# A minibinder for a CT398-like coiled coil hairpin

A methionine flanked by leucines marks this helical, largely acidic site on a CT398-like coiled coil hairpin domain-containing protein from unclassified Chloroflexota. All structures and outcomes here are computed predictions, unverified by experiment.

Target sequence: MSRASSLYRLQELDLANDRAHARLAEIDRLLRGSAAVSAARVADEKARADLQRGRASVKEAELSAAGQRAKLETAERSLYGGSVRNPKELQDLQADVESLKRHLAVLEDRALETMLALEELEGAGNRAAEALASAEAAQRTEHASLAGEREQLLARTNTLLAEREVALAGVAEKDLALYSRLRESMGGNALALLRDDSCGACGVGLSAAECQTVRNRPEPVRCHQCGRILYAG

Starting minibinder, 85 residues: MKYYAKVIIYKEGKIIRERKSEITESQYNMIKRFFERQAKKYKGKLKKSNSKSKFYKLLLKLLNADKIEGYLDKGDKLINIILFK

Predicted starting complex, target first:
């Protein structure tokens, strides 16, 4: 096994491990919460608060109408009770009763308006609760799937670690040092495959002599343009 | 004794909302008095109105679902409120 082929195997394992950990980090983020559930919960809380305010509005309007009705009843007792006998006072009292009746009708109409508005709020509350329940069910399904994938990826990272230890046994310390430096500076791709007499990473063309050196020399050969370790396959 | 109101809202001949709600006796009587006032005020005929609230227009059509049918000039929502015990 060439020195470059041993490093290429190490790179394959490290790239696979990088992808596994990136996905594990993403899974951990997704398991912490759901924007859909959070939005549905906020909407449900708002609908419930609106419903409570609607109930309070109905109660308030009903109390106002009841108070006005009590006033009307008192005025009617005075008008028809015989204690007021002066014709002008009776005429004024009858006008007062008429005014109280008209105001009572306004208050009762307003109370009916609040009752109809409450009906709409009850419908909206039911829809918000259903939307929240649906979002929570979807989250549970997604979290179960993510938890399964998480367990598979953790097992895979353990396998990759074991394979990496075996691969390291065939890698000289000098080669590992070069690989590690290049991996850090080049985003994980320290090696490039030789493709059609070109560097497979940066695309620079190589002479026939350069390609022959890569194929025949035991020590690592670097791309003159990008500095990656070239590997013939 | 329990009291109920059933609200049916129509648009373009289709039911867009239908709901039965239990109501208090006080609420039942208040709604009944409202319908009686509307029946007296608009005896047998509804006026065209650009100035009346949509709420009153809808309620005039529902003064008593079994006996009085009101309608609005502009073809907006129709509300049908049925009271029963």
């Amino acid at each position: 096994m060439s020195r470059a082929s041993s490093l290429y195997r190490l790179q394959e394992l490290d790239l696979a491990n990088d992808r596994a950990h990136a996905r594990l980090a993403e899974i951990d983020r997704l398991l912490r919460g759901s924007a859909a559930v959070s939005a549905a919960r906020v909407a449900d809380e708002k609908a419930r608060a609106d419903l409570q305010r609607g109930r309070a509005s109905v109660k308030e309007a009903e109390l106002s109408a009841a108070g006005q009705r009590a006033k009307l009843e008192t005025a009617e007792r005075s008008l028809y009770g015989g204690s007021v006998r002066n014709p002008k006072e009776l005429q004024d009292l009858q006008a007062d009763v008429e005014s109280l009746k008209r105001h009572l009708a306004v208050l009762e109409d307003r109370a009916l308006e609040t009752m109809l508005a409450l009906e709409e709020l009850e419908g909206a509350g039911n829809r918000a609760a259903e939307a929240l329940a649906s979002a929570e069910a979807a989250q549970r399904t997604e979290h179960a799937s993510l938890a399964g994938e998480r367990e598979q990826l953790l097992a895979r990272t353990n396998t990759l670690l074991a394979e990496r230890e075996v691969a390291l046994a065939g890698v000289a310390e000098k080669d590992l040092a070069l690989y590690s430096r290049l991996r850090e500076s080049m985003g994980g791709n320290a090696l490039a495959l030789l493709r059609d007499d070109s560097c497979g990473a940066c695309g620079v063309g190589l002479s026939a002599a350069e390609c022959q050196t890569v194929r025949n020399r035991p020590e690592p050969v670097r791309c003159h343009q990008c500095g990656r370790i070239l590997y013939a396959g | 004794m329990k009291y109920y109101a059933k609200v049916i809202i129509y648009k373009e001949g289709k039911i867009i909302r239908e709901r039965k709600s239990e109501i208090t006796e006080s609420q039942y009587n208040m709604i009944k008095r409202f319908f009686e006032r509307q029946a007296k005020k608009y005896k047998g005929k509804l006026k065209k109105s650009n100035s009346k609230s949509k709420f009153y227009k809808l309620l005039l059509k529902l003064l008593n679902a079994d006996k009085i049918e009101g309608y609005l000039d502009k073809g907006d929502k129709l509300i049908n409120i049925i009271l029963f015990k």

At the start, the binder's first helix lies across target A105 to M115, its second strand faces target E119, and its second helix meets target L112, E113 and L116. Each variant is made from the running best and compared with it.

## R37E

Binder R37, in helix 1, rests on target A105 and forms salt bridges with E108 and D109. With R37E, predicted binding is diminished. The variant has no reliable pose, but a glutamate here would probably repel both acidic partners.

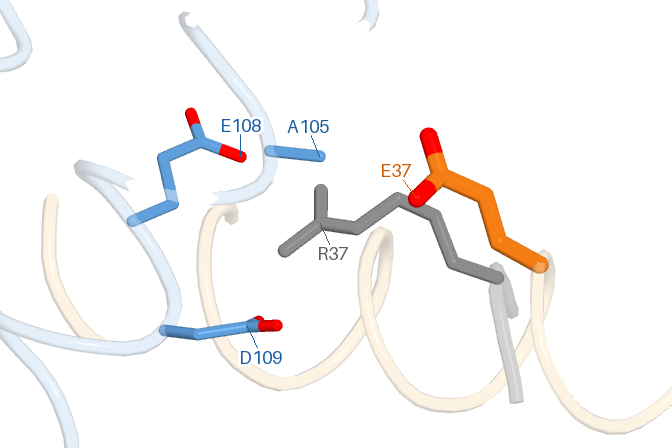
R37E laid onto the earlier pose, with the old side chain gray, the new one orange and target A105, E108 and D109 blue. These views use one predicted model apiece and draw its polar contacts as dashes; some don't hold up in repeat predictions, and the text doesn't count them.

## R19K

R19K replaces a strand 2 arginine that lies against target E119 and pairs with its charge. The modelled interface is about as stable as before, and the replacement is not kept. The lysine pairs with target E122 instead, apparently trading one salt bridge for another.

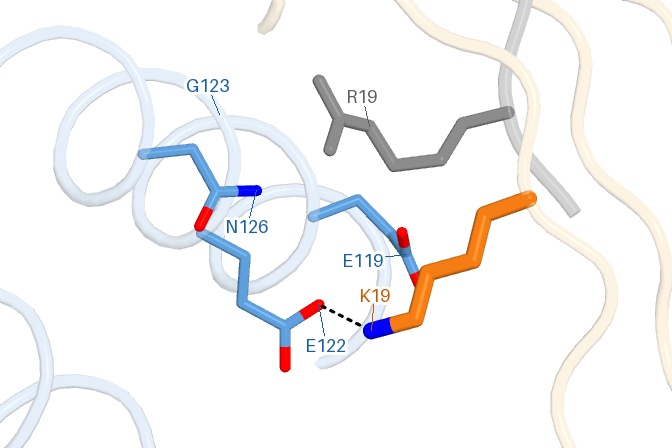
R19K with target E119, E122, G123 and N126.

## R37I

R37I puts a branched hydrocarbon in place of the arginine that meets target A105, E108 and D109. The predicted outcome for binding is a decline. New contacts are uncertain, though isoleucine offers neither charge nor hydrogen bonds to those carboxylates.

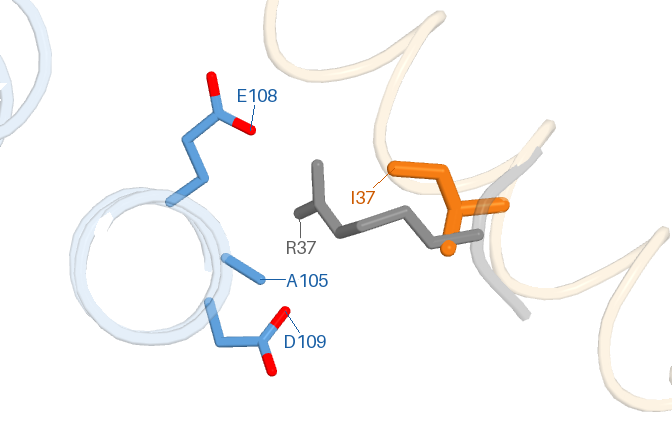
R37I with target A105, E108 and D109.

## R33Y

Binder R33, in helix 1, forms a salt bridge with target E108 while lying against the like-charged target R69. With R33Y, expected binding is diminished. No dependable pose emerges; losing the salt bridge may cost more than relieving the repulsion gains.

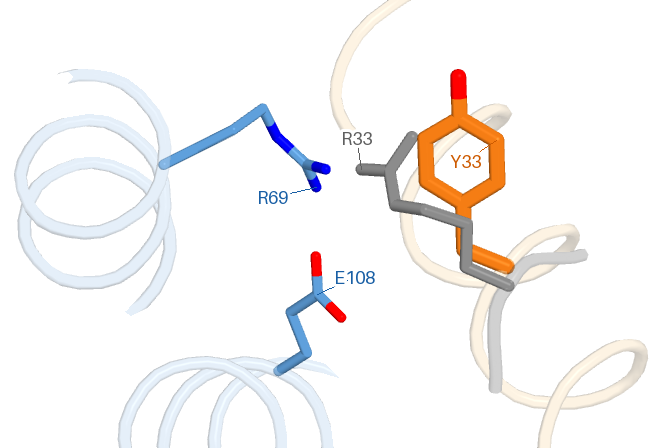
R33Y with target R69 and E108.

## R33L

R33L places leucine where the arginine touches target R69 and E108. The modelled interface is plausibly less stable. Its geometry is unresolved, but leucine, like tyrosine, cannot balance the charge of E108.

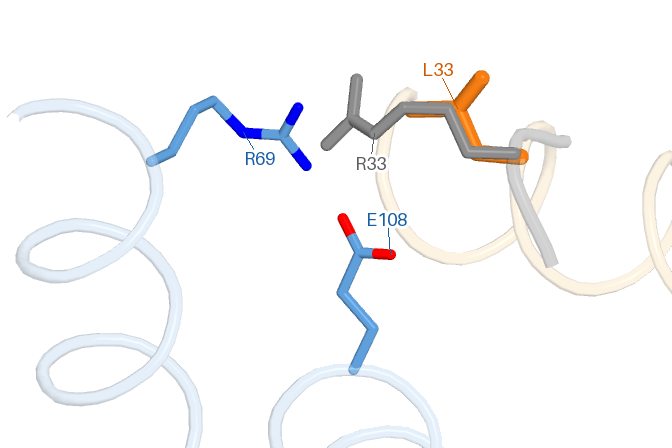
R33L with target R69 and E108.

## S21I, R33H and R37H

This variant replaces strand 2's S21, which hydrogen-bonds to target E119, and both helix 1 arginines paired with target E108. The predicted outcome is little change, so the starting design remains the running best. No pose is clear enough to explain this tolerance. Histidines might retain polar contacts, or isoleucine might offset a loss.

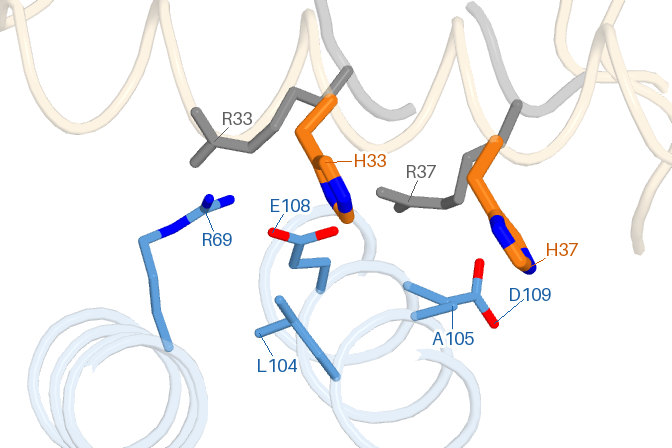
R33H and R37H with target R69, A105, E108 and D109.

## V7F, R19Y and S21N

Binder V7, in strand 1, grazes target L116, while binder R19 and S21 engage target E119. With V7F, R19Y and S21N, predicted binding is diminished. The binder cannot be placed reliably. The new rings may crowd the strands against the target, but no single replacement can be blamed.

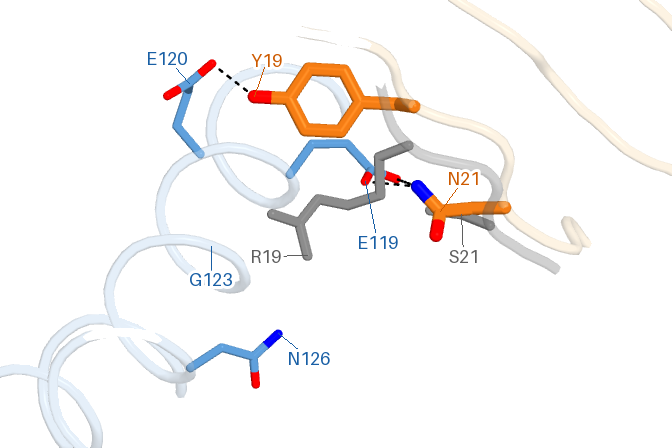
R19Y and S21N with target E119, E120, G123 and N126.

## R19S

R19S puts a small hydroxyl side chain in place of the arginine paired with target E119. The modelled interface is far more stable, and this variant becomes the running best.

The serine hydrogen-bonds to E119, and the pose shifts. Binder V7 now meets target E119, binder R17 reaches target G123, and binder K74 pairs with target E113. In exchange, R17 loses its packing against E119 and its salt bridge to E120, and binder F55 leaves target L112. Since lysine at position 19 makes little difference, a short side chain probably lets the strands settle better against the target helix.

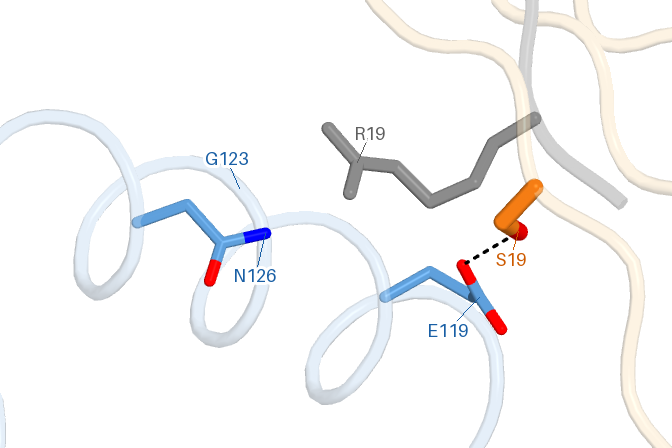
R19S with target E119, G123 and N126.

## R17Y, K74F and I81L

Binder R17, in strand 2, forms salt bridges with target E119 and E122. Binder K74, in a loop, pairs with target E113, and strand 4's I81 rests on target L116. With R17Y, K74F and I81L, the predicted outcome is essentially no change, and none is kept.

The tyrosine hydrogen-bonds to E119 and lies against it and G123, the phenylalanine makes no lasting contact, and the leucine only brushes target L112. Binder I9 gains packing with target E120, so new contacts may offset the lost salt bridges.

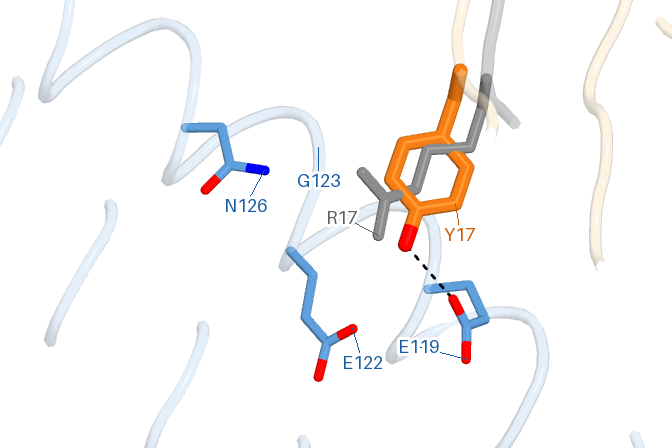
R17Y with target E119, E122, G123 and N126.

## I9T, I31K and I79M

Strand 1's I9 skims target E120, helix 1's I31 sits on target L112, and strand 4's I79 sits on target L116. With I9T, I31K and I79M, predicted binding is greatly diminished. No trustworthy pose results. A charged lysine on the hydrophobic patch is a plausible cause, though it is not tested alone.

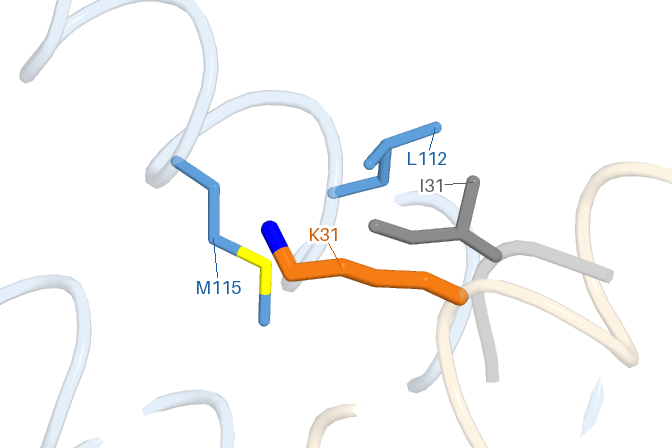
I31K with target L112 and M115.

## R33L on the R19S design

In the shifted pose, binder R33 still pairs with target E108 near R69. After R33L, the modelled interface is far less stable. The leucine's contacts are unknown, but a decline in both backgrounds suggests that the salt bridge matters.

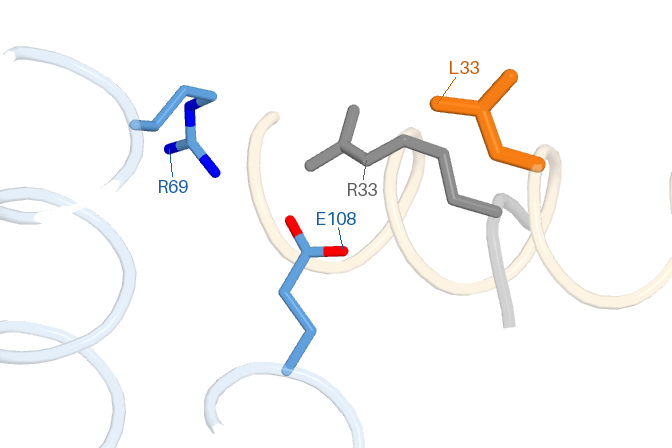
R33L laid onto the earlier pose, with target R69 and E108.

## I31T, R33T and L72F

These replacements affect binder I31 on target L112, binder R33 at target E108, and strand 3's L72, which lightly touches target L112 and L116. The predicted outcome is a steep decline. The pose is uncertain. The threonines may weaken hydrophobic packing and charge pairing together, and the bulkier phenylalanine could also contribute.

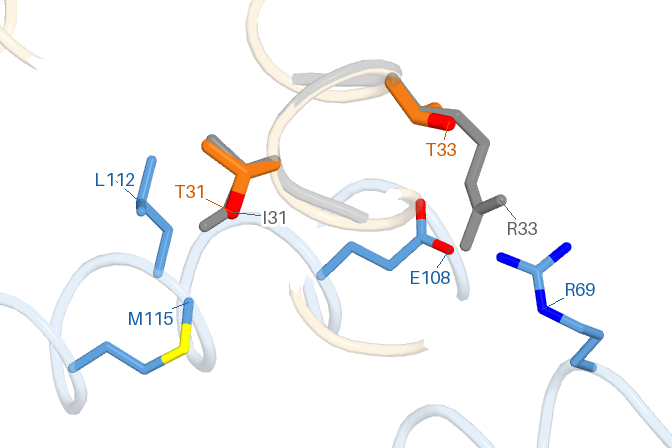
I31T and R33T with target R69, E108, L112 and M115.

## K74Y

Binder K74 reaches from its loop to form a salt bridge with target E113. With K74Y, predicted binding is enhanced, and the replacement joins R19S in the running best. The tyrosine only grazes target E113 and L116, so its contacts do not explain the gain.

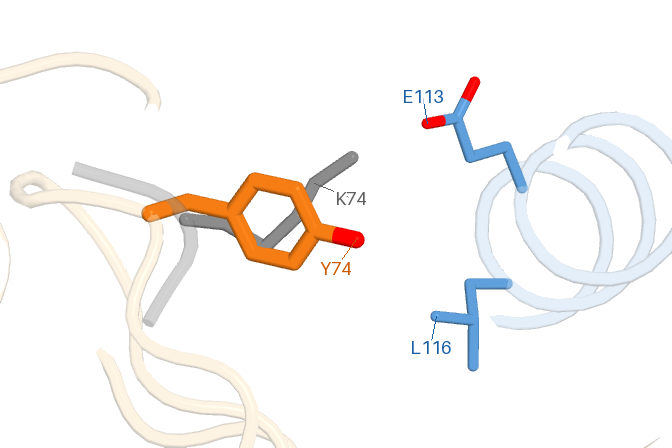
K74Y with target E113 and L116.

## I31L

I31L moves the branch point of a side chain resting on target L112. The modelled interface is plausibly less stable. Leucine touches the same residue, leaving the cause unclear; isoleucine's shape may simply fit better.

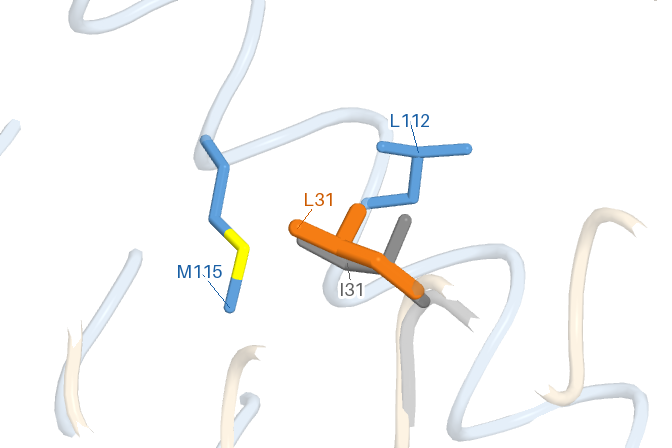
I31L with target L112 and M115.

## R33W

R33W brings a large ring to the position that touches target R69 and pairs with E108. The expected outcome for binding is a decline. Tryptophan lies against both residues, but that packing apparently does not repay the lost salt bridge.

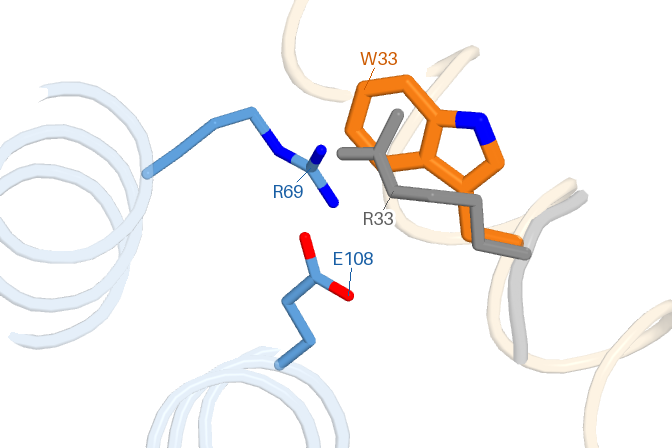
R33W with target R69 and E108.

## A5K, I9M and M30L

In binder strand 1, A5 has no lasting target contact and I9 meets target E119 and E120. Helix 1's M30 covers target E108, A111 and M115. With A5K, I9M and M30L, predicted binding is enhanced, and all three enter the running best.

The lysine adds a salt bridge to E119, the new methionine extends the packing to target L116, and the leucine keeps its predecessor's partners. Added charge pairing and hydrophobic contact could both help, but their shares cannot be separated.

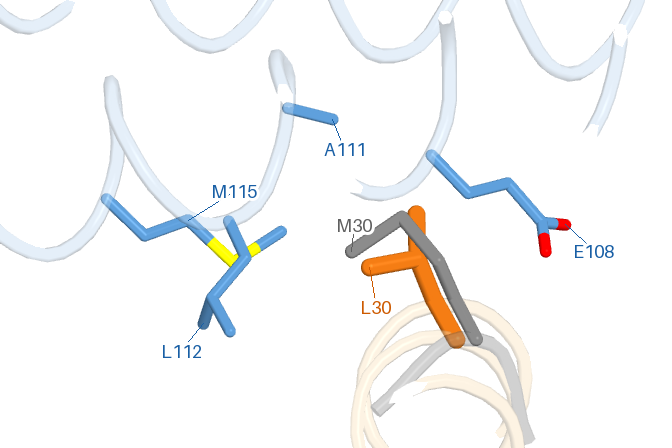
M30L with target E108, A111, L112 and M115.

## L30N, R33N and R37K

Binder L30 covers target E108, A111 and M115, while binder R33 pairs with E108 and binder R37 with E108 and D109. After L30N, R33N and R37K, the modelled interface is far less stable. No reliable pose is found; helix 1 probably loses hydrophobic contact and part of its charge network at once.

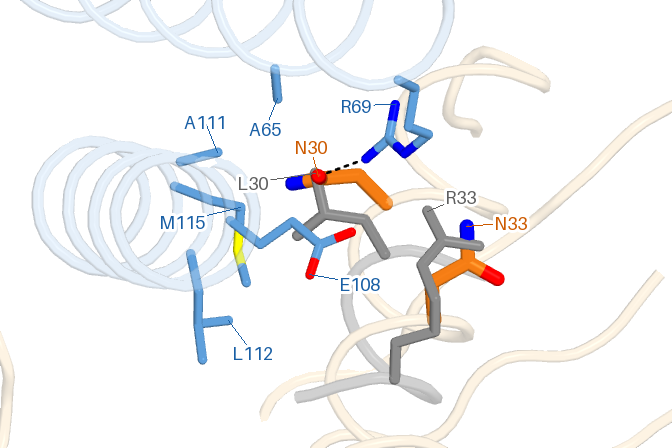
L30N and R33N with target R69, E108, A111 and M115.

## The design with A5K, I9M, R19S, M30L and K74Y

The best design overall carries these five replacements and is predicted to bind far better than the start, with a confidently modelled interface.

Final sequence: MKYYKKVIMYKEGKIIRESKSEITESQYNLIKRFFERQAKKYKGKLKKSNSKSKFYKLLLKLLNADKIEGYLDYGDKLINIILFK

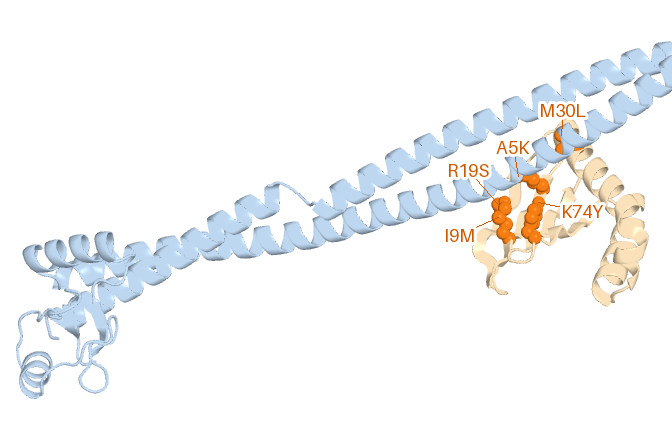
The whole final complex, with the target pale blue, the binder pale orange and side chains that differ from the start as orange spheres.

## What this target wants from a binder

The predictions favor a hydrophobic center bordered by positive and polar groups. Binder L30, I31 and F34 cover target A111, L112 and M115, while binder M9, I79 and I81 gather on target L116. Position 31 prefers isoleucine even to leucine.

At one end, binder R33 and R37 pair with the acidic patch of target E108 and D109, and binder Q27 hydrogen-bonds to target E62. Every single replacement of either arginine lowers predicted binding, although a histidine pair is tolerated alongside S21I. At the other end, binder K5, V7, R17 and S19 surround target E119, with further salt bridges from R17 to target E122 and from binder K77 to target E120.

More positive charge is not always favored: a small serine does better than arginine at position 19, and tyrosine does better than lysine at 74. The predictions argue against acidic or hydrophobic residues at 37 and against leucine or large aromatics at 33. Polar residues at 30 and 31 also look unfavorable, though that evidence comes only from combined replacements.